# Side chains at the interface of a ZapA minibinder

The target is cell division protein ZapA.

Target sequence: MEEQNDSLVRVTIYGQEYTVKAKADPSYIVSVANYVNEKMEEVENALTTVQSPLRVAILAAMNITDELFGSNKEKEELSHKIDEKTMFLVDLIDEKLNEDT

Starting binder sequence: SAEVAKLIADALQILKDLPGQLAAWISKNQGKVDADDSLSDEQKEKAKEEVIREGHKGAMAQLNALEVKLRKGFAAS

Modelled complex:
């Protein structure tokens, strides 16, 4: 079981160090870890009471997932608007072509 | 009329080409974001999302302009 020269990246998340093995660029893995850190800090700062690290991580994961689904929905809505306008213009052209009696 | 037929042919070509032109524009501008060493990786991801919004806004503007051109040309015939 010999692996390719995969990256081993050390990141710090919520005060804890992790080693991540990935085929992705190390700088990408660091950016993912930084984003997770940011979300966990946002959750911690929004809470009025101290929460366990596990609870903070779960809430951050919920926020990240909500952002992912929202981003996907926005991309679908943008594409749908283009498709709708394109179909509208095709219909406008078809109407003109069918003006014979 | 020949003028209306040309207007329609030109419009159909624009509609045919637009999806590929939009995809190419997005790919090129996301590549510029990835090459910008002044941005953190988090900033790059947000900027790439904005490239998508800008691309779709531009494509919609082209379609709206095409609608105006078609309506003017059809009314003049």
């Amino acid at each position: 079981m010999e692996e390719q020269n995969d990256s081993l990246v050390r990141v710090t998340i919520y005060g804890q160090e992790y080693t991540v093995k990935a085929k992705a660029d190390p700088s990408y893995i660091v950016s993912v870890a930084n984003y997770v850190n940011e979300k966990m800090e946002e959750v911690e700062n929004a809470l009025t009471t101290v929460q366990s690290p596990l609870r903070v991580a779960i809430l951050a994961a919920m926020n990240i997932t909500d952002e992912l689904f929202g981003s996907n929905k926005e991309k679908e809505e943008l594409s749908h608007k283009i498709d709708e306008k394109t179909m509208f213009l095709v219909d406008l052209i078809d109407e003109k072509l069918n003006e014979d009696t | 009329s020949a003028e209306v037929a040309k207007l329609i042919a030109d419009a159909l070509q624009i509609l045919k080409d637009l999806p590929g032109q939009l995809a190419a524009w997005i790919s090129k501008n996301q590549g510029k974001v990835d090459a910008d060493d002044s941005l953190s990786d988090e900033q790059k991801e947000k900027a790439k999302e904005e490239v998508i919004r800008e691309g779709h806004k531009g494509a919609m503007a082209q379609l709206n302009a095409l609608e105006v051109k078609l309506r003017k040309g059809f009314a003049a015939s």

All structures and binding effects described here are computed, and none is measured.

## Along the binder's two helices

The starting binder serves as the baseline. Its Asp41, at the beginning of the second helix, touches ZapA's Ser31. What does Asp41Pro do?

Result: Predicted binding is about the same, so the baseline stays. Proline meets target Asn34 instead, apparently an even trade.

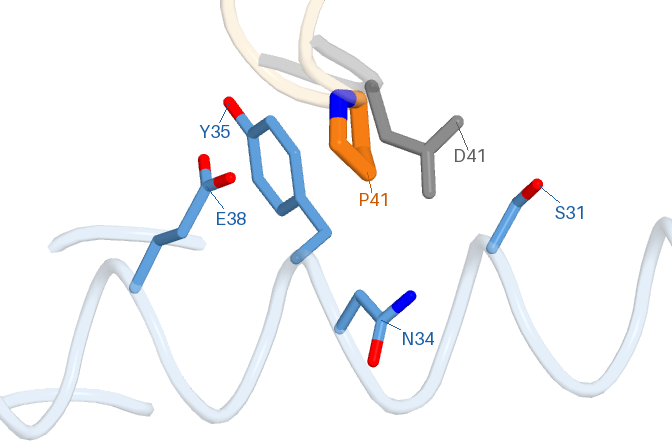
Asp41Pro near target Ser31, Asn34 and Tyr35, with the old binder overlaid on the new pose, the old side chain gray, the new one orange and target residues blue. These views use one predicted model apiece and draw its polar contacts as dashes; some don't hold up in repeat predictions, and the text doesn't count them.

Further along that helix, binder Ile52 rests against target Lys75. How does Ile52Phe fare?

Result: The calculation has no preference, and the substitution is left out. The ring reaches target Leu78 as well as Lys75, and binder Asp41 gains a hydrogen bond to target Ser31, without evident benefit.

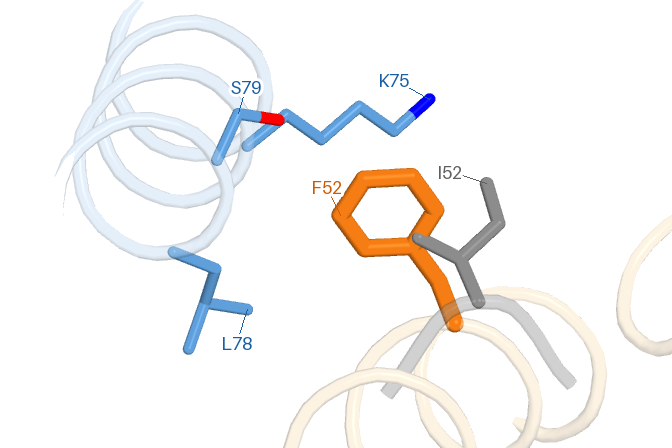
Ile52Phe beside target Lys75, Leu78 and Ser79.

Binder Leu66 makes a nonpolar contact with target Leu89. What follows from Leu66Tyr?

Result: The mutant is neither favored nor disfavored. Tyrosine finds no lasting partner, but other binder residues also cover Leu89, which may make this contact dispensable.

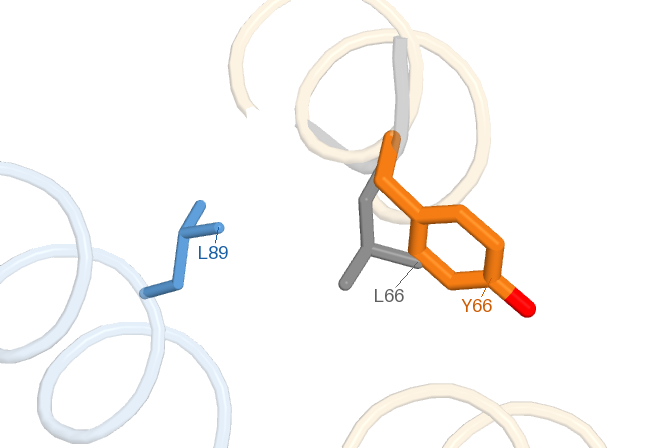
Leu66Tyr near target Leu89.

Midway along the second helix, binder His56 lies against target Leu78. What happens with His56Tyr?

Result: It is predicted to weaken binding, so histidine stays. Tyrosine hydrogen-bonds to target Asp66 and touches Lys75, Leu78, Ser79 and Ile82. Meanwhile, the binder's first helix gains new partners, and its residues 41 and 42 leave target Ser31 and Tyr35. The larger ring may force a less suitable pose despite its added contacts.

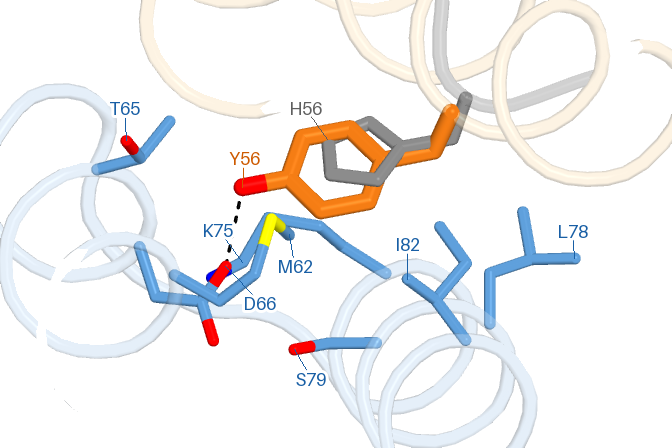
His56Tyr among target Asp66, Lys75, Leu78 and Ile82, with the old binder overlaid on the new pose.

Binder Glu67 forms a salt bridge with target Lys85 and touches Phe88 and Leu89. Does shortening it through Glu67Asp matter?

Result: Modelled binding hardly changes. Aspartate gives up Phe88 but keeps Leu89 and the salt bridge, so the shorter acid seems sufficient.

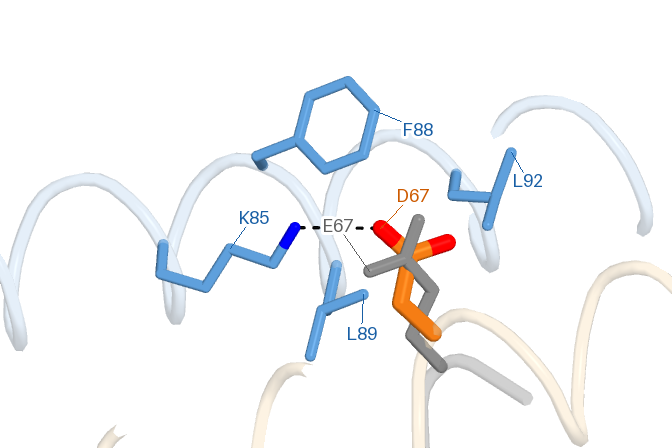
Glu67Asp beside target Lys85, Phe88 and Leu89.

Gly20, in the binder's first helix, has no stable contact with ZapA. What does Gly20Lys do?

Result: The calculation rates it level with the baseline, which is still the starting binder. Lysine also finds no partner, probably because it sits too far from the target.

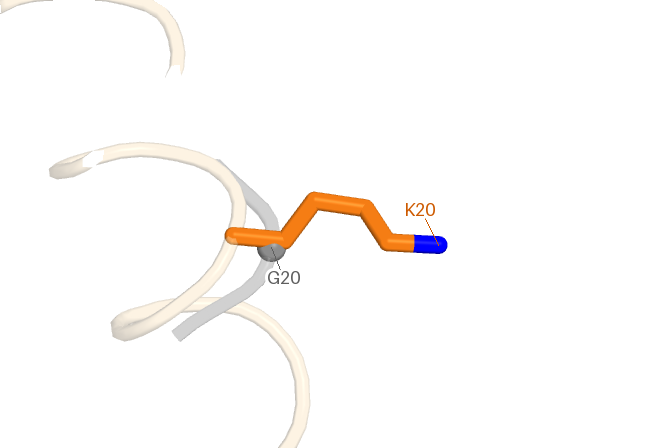
Gly20Lys, with no target residue close enough to draw.

## ZapA's Tyr35 patch and the middle of the interface

Binder Asp41 touches target Ser31, while Glu45, a helical turn away, has no consistent partner. What happens when Asp41Pro and Glu45Phe are combined?

Result: The pair is favored by the calculation and becomes the baseline. Pro41 contacts target Ser31, Asn34 and Tyr35, and Phe45 also leans on Tyr35. Since proline alone makes no difference, the pairing of aromatic rings probably contributes, though it may depend on the proline.

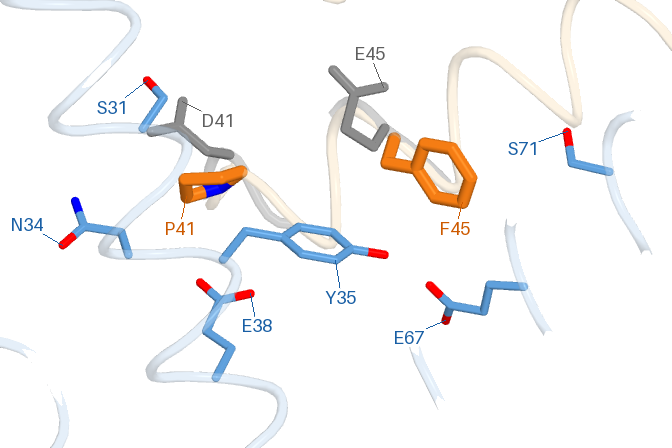
Asp41Pro and Glu45Phe near target Ser31, Asn34 and Tyr35, with the old binder overlaid on the new pose.

Binder Glu49 hydrogen-bonds to target Ser71. How does the charge reversal Glu49Arg fare?

Result: No real change in binding is predicted, and glutamate stays. Arginine touches Ser71, hydrogen-bonds to the backbone of target Gly70 and forms a salt bridge with Glu74. The cost of ordering and desolvating this long side chain may offset those interactions.

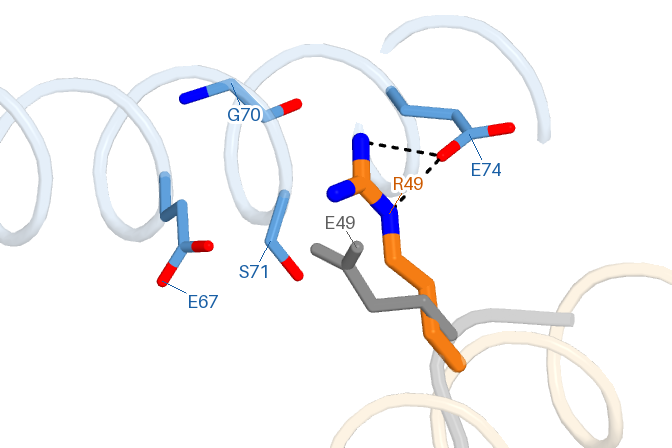
Glu49Arg beside target Gly70, Ser71 and Glu74.

Binder Ile52 still touches target Lys75. What does Ile52Phe do with Pro41 and Phe45 in place?

Result: Here it is predicted to strengthen binding, and it joins the baseline. The ring again spans target Lys75 and Leu78, while binder Phe45 gains contact with target Glu67. Phenylalanine suits leucine and the nonpolar stem of lysine, but its benefit seems to depend on how the neighboring patch seats the helix.

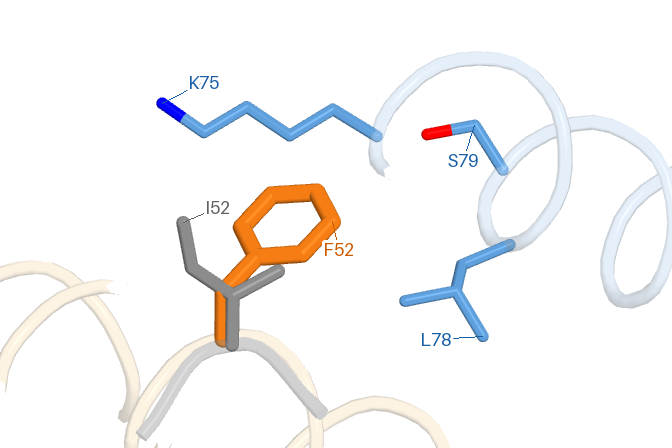
Ile52Phe with target Lys75, Leu78 and Ser79.

In this baseline, binder Glu49 hydrogen-bonds to target Ser71 and lies near the similarly charged Glu74. What comes of Glu49Gln?

Result: The calculation favors neither version. Glutamine removes the like charge but only grazes Ser71, so the two effects may cancel.

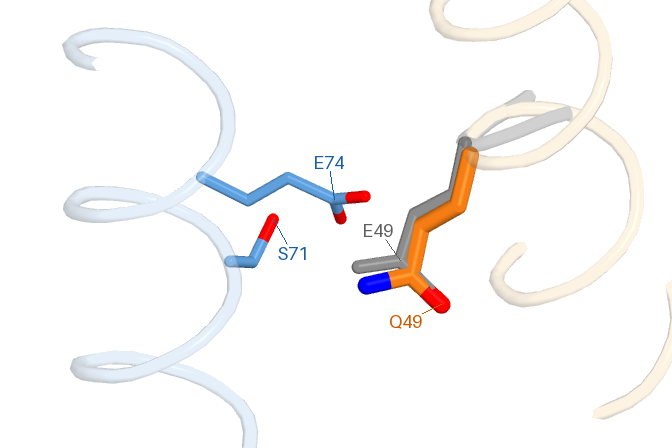
Glu49Gln near target Ser71 and Glu74.

Binder Glu42 touches target Tyr35, forms a salt bridge with Lys39 and hydrogen-bonds through its backbone to Glu38. Its charge also sits close to ZapA's own Glu38, Glu42 and Glu67. What does Glu42Thr do?

Result: The calculation favors this mutant, making it the baseline. Threonine lies against target Tyr35 and Glu38 and hydrogen-bonds to the latter. Removing a negative charge from these acidic surroundings likely outweighs losing the salt bridge.

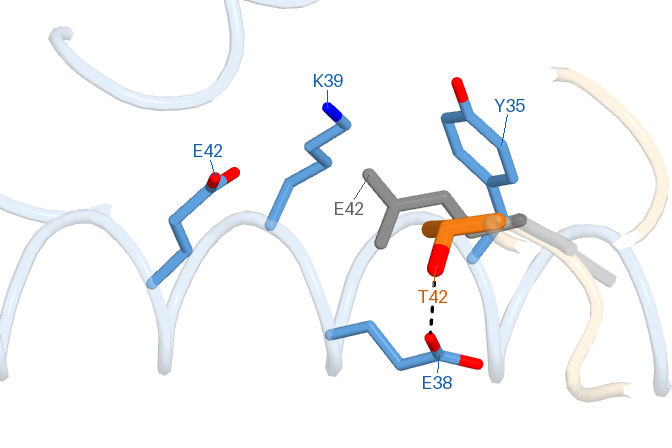
Binder Glu42Thr among target Tyr35, Glu38, Lys39 and Glu42.

## The binder's C-terminal end

Binder Glu67 pairs with the charge of target Lys85 and touches Phe88 and Leu89. How does the nonpolar substitution Glu67Met compare?

Result: Predicted binding holds level, and glutamate stays. Methionine keeps Phe88 and Leu89 but loses Lys85, and binder Arg71 leaves target Leu92. Nonpolar contact may compensate, or the salt bridge may be worth little.

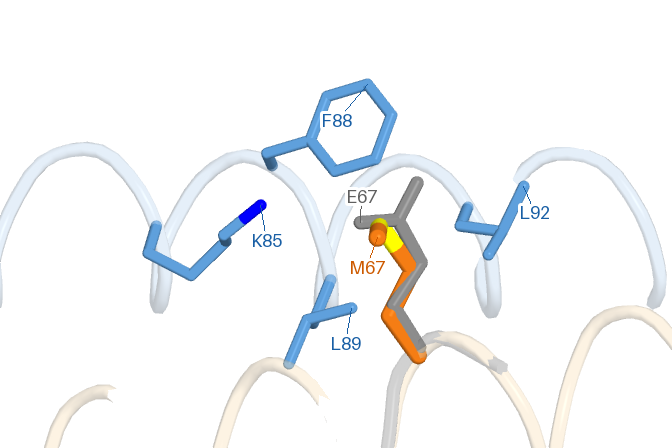
Glu67Met beside target Lys85, Phe88, Leu89 and Leu92.

Ser77, at the binder's tip, hydrogen-bonds to target Lys96. Does Ser77Ala make a difference?

Result: It is neutral in the calculation. Alanine has no lasting contact, suggesting that a hydrogen bond at the chain's end contributes little.

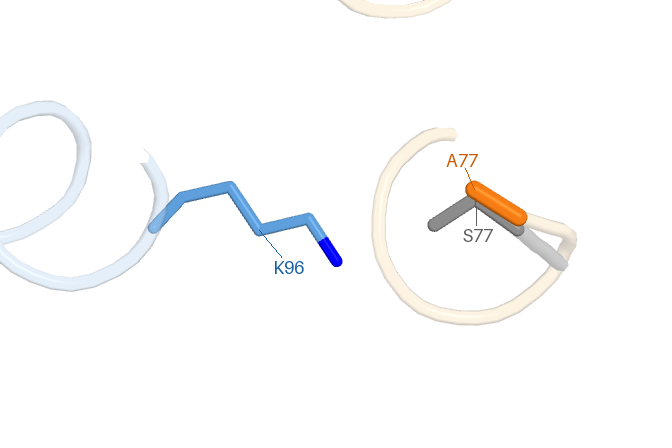
Ser77Ala near target Lys96.

## From the start of the binder's second helix to its middle

Binder Lys46 only brushes target Glu67. What follows from Lys46Ile?

Result: The substitution is disfavored by the calculation and is dropped. Isoleucine finds no partner, and binder Thr42 no longer rests against target Glu38, although binder Glu49 gains a salt bridge to target Lys75. The direct contacts explain little, but lysine's positive charge may complement this acidic region from a distance.

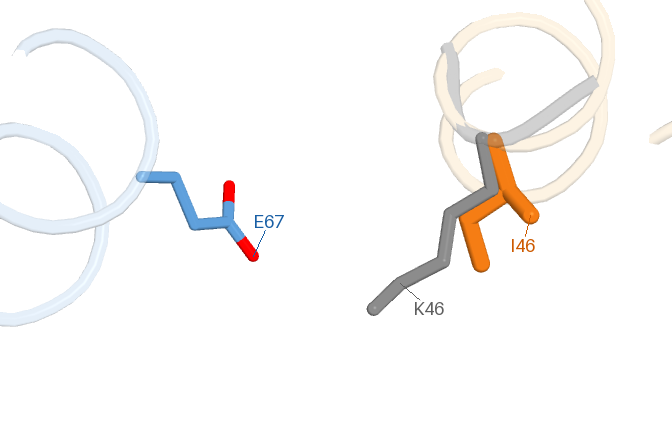
Lys46Ile near target Glu67.

Binder Pro41 sits against target Ser31, Asn34 and Tyr35. What does Pro41Leu do?

Result: Leucine is predicted to weaken binding, so proline stays. Only the Ser31 contact survives. Binder Ser40 also loses its hydrogen bond to target Glu38, Thr42 its close fit against that residue, and Phe45 its contact with target Tyr35. The bulkier side chain seems to unsettle the whole patch.

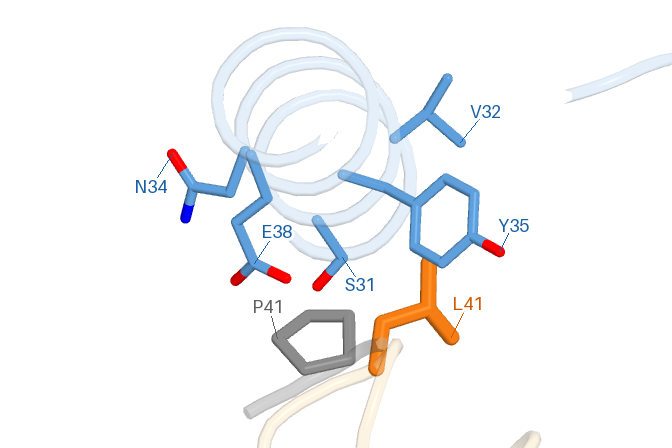
Pro41Leu beside target Ser31, Asn34, Tyr35 and Glu38.

Binder Glu49 hydrogen-bonds to target Ser71, and binder Met60 touches target Lys81, Ile82 and Lys85. How do Glu49Arg and Met60Leu fare together?

Result: Computed binding is about equal, and neither is kept. Arginine touches Ser71 and forms a salt bridge with target Glu74, while leucine keeps Ile82 and Lys85. The Lys81 contact looks dispensable, unless arginine masks its loss.

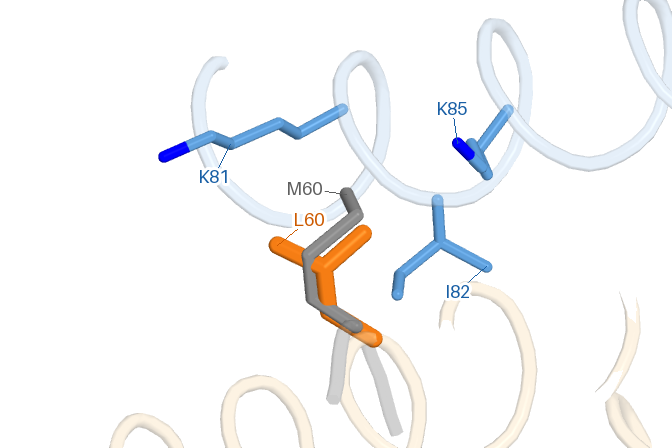
Met60Leu with target Lys81, Ile82 and Lys85.

With binder Pro41 against target Ser31, Asn34 and Tyr35, and binder Glu49 bonded to target Ser71, what comes of Pro41Ser plus Glu49Arg?

Result: The calculation shows no preference, leaving the baseline in place. Serine keeps Asn34 and Tyr35 and hydrogen-bonds through its backbone to target Glu38, while arginine again pairs with target Glu74. A small residue can apparently stand in for proline, at least in this combination.

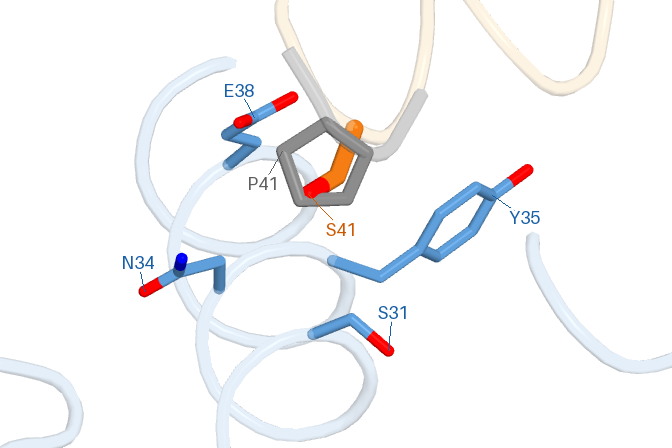
Pro41Ser near target Ser31, Asn34, Tyr35 and Glu38.

Binder Pro41 contacts target Ser31, Asn34 and Tyr35, and binder His56 now touches target Leu78 and Ile82. What happens with Pro41Arg and His56Phe?

Result: This mutant is strongly disfavored by the calculation. Arginine retains only Ser31, and binder Ser40 loses its hydrogen bond to target Glu38. Phenylalanine touches target Leu78, Ser79 and Ile82. Added bulk could be the problem at either position, but the pair does not separate their effects.

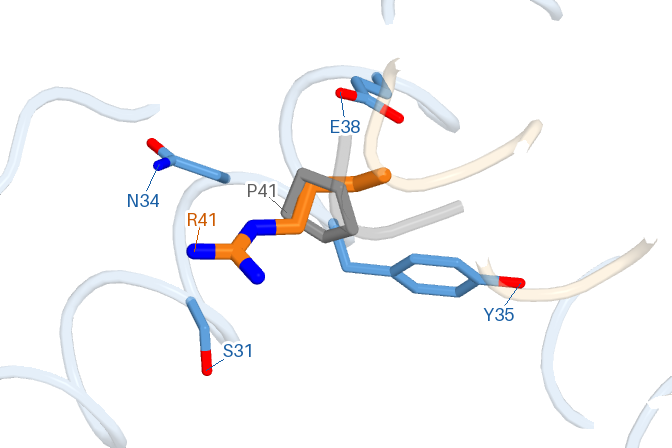
Pro41Arg beside target Ser31, Asn34, Tyr35 and Glu38.

Binder Phe45 lies against target Tyr35 and Glu67, and binder Phe52 against target Lys75 and Leu78. How do Phe45Leu and Phe52Tyr compare with the baseline?

Result: Together they are predicted to weaken binding, and both are dropped. Leucine keeps Tyr35 but loses target Glu67, while tyrosine keeps both partners. The cause could be the missing ring at 45, the added hydroxyl at 52, or both.

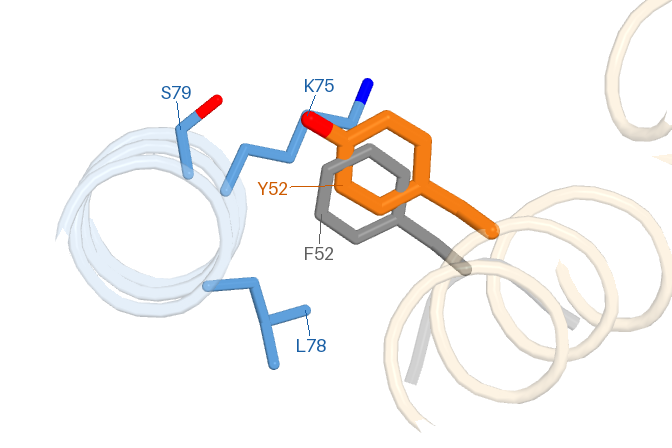
Phe52Tyr with target Lys75, Leu78 and Ser79.

## The whole interface

The best design in the series carries Asp41Pro, Glu42Thr, Glu45Phe and Ile52Phe. The calculation favors it by a wide margin over the starting binder and models its interface with confidence.

Final binder sequence: SAEVAKLIADALQILKDLPGQLAAWISKNQGKVDADDSLSPTQKFKAKEEVFREGHKGAMAQLNALEVKLRKGFAAS

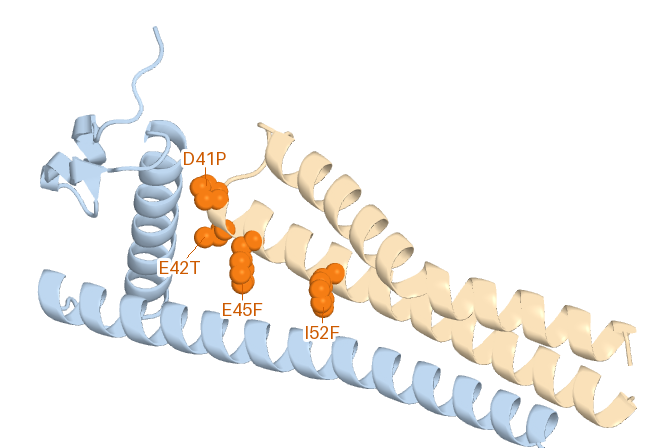
The whole final complex, with ZapA pale blue, the binder pale orange and the side chains that differ from the start as orange spheres.

Around ZapA's Tyr35 and its acidic neighbors, the predictions favor a compact binder residue at 41, an uncharged hydrogen-bonding threonine at 42, phenylalanine at 45 and a positive lysine at 46. With Pro41 and Phe45 present, they also favor phenylalanine at 52, against target Lys75 and Leu78. Histidine is preferred to tyrosine at 56.

Elsewhere in the model, binder Ile8, Leu12, Leu15, Met60, Leu63, Leu70 and Phe74 cover a nonpolar stripe that includes target Ile82, Leu89, Leu92 and Ile93, and binder Arg53 pairs with target Glu74. Most of these positions are never varied, so their importance is inferred from structure alone. Binder positions 20, 49, 66, 67 and 77 tolerate the substitutions tried.

The predictions argue against bulky side chains at binder position 41, an acid at 42, a larger ring at 56, a nonpolar replacement for Lys46, and combining leucine at 45 with tyrosine at 52. They favor side chains that suit the local space and charge over those that simply touch more of ZapA.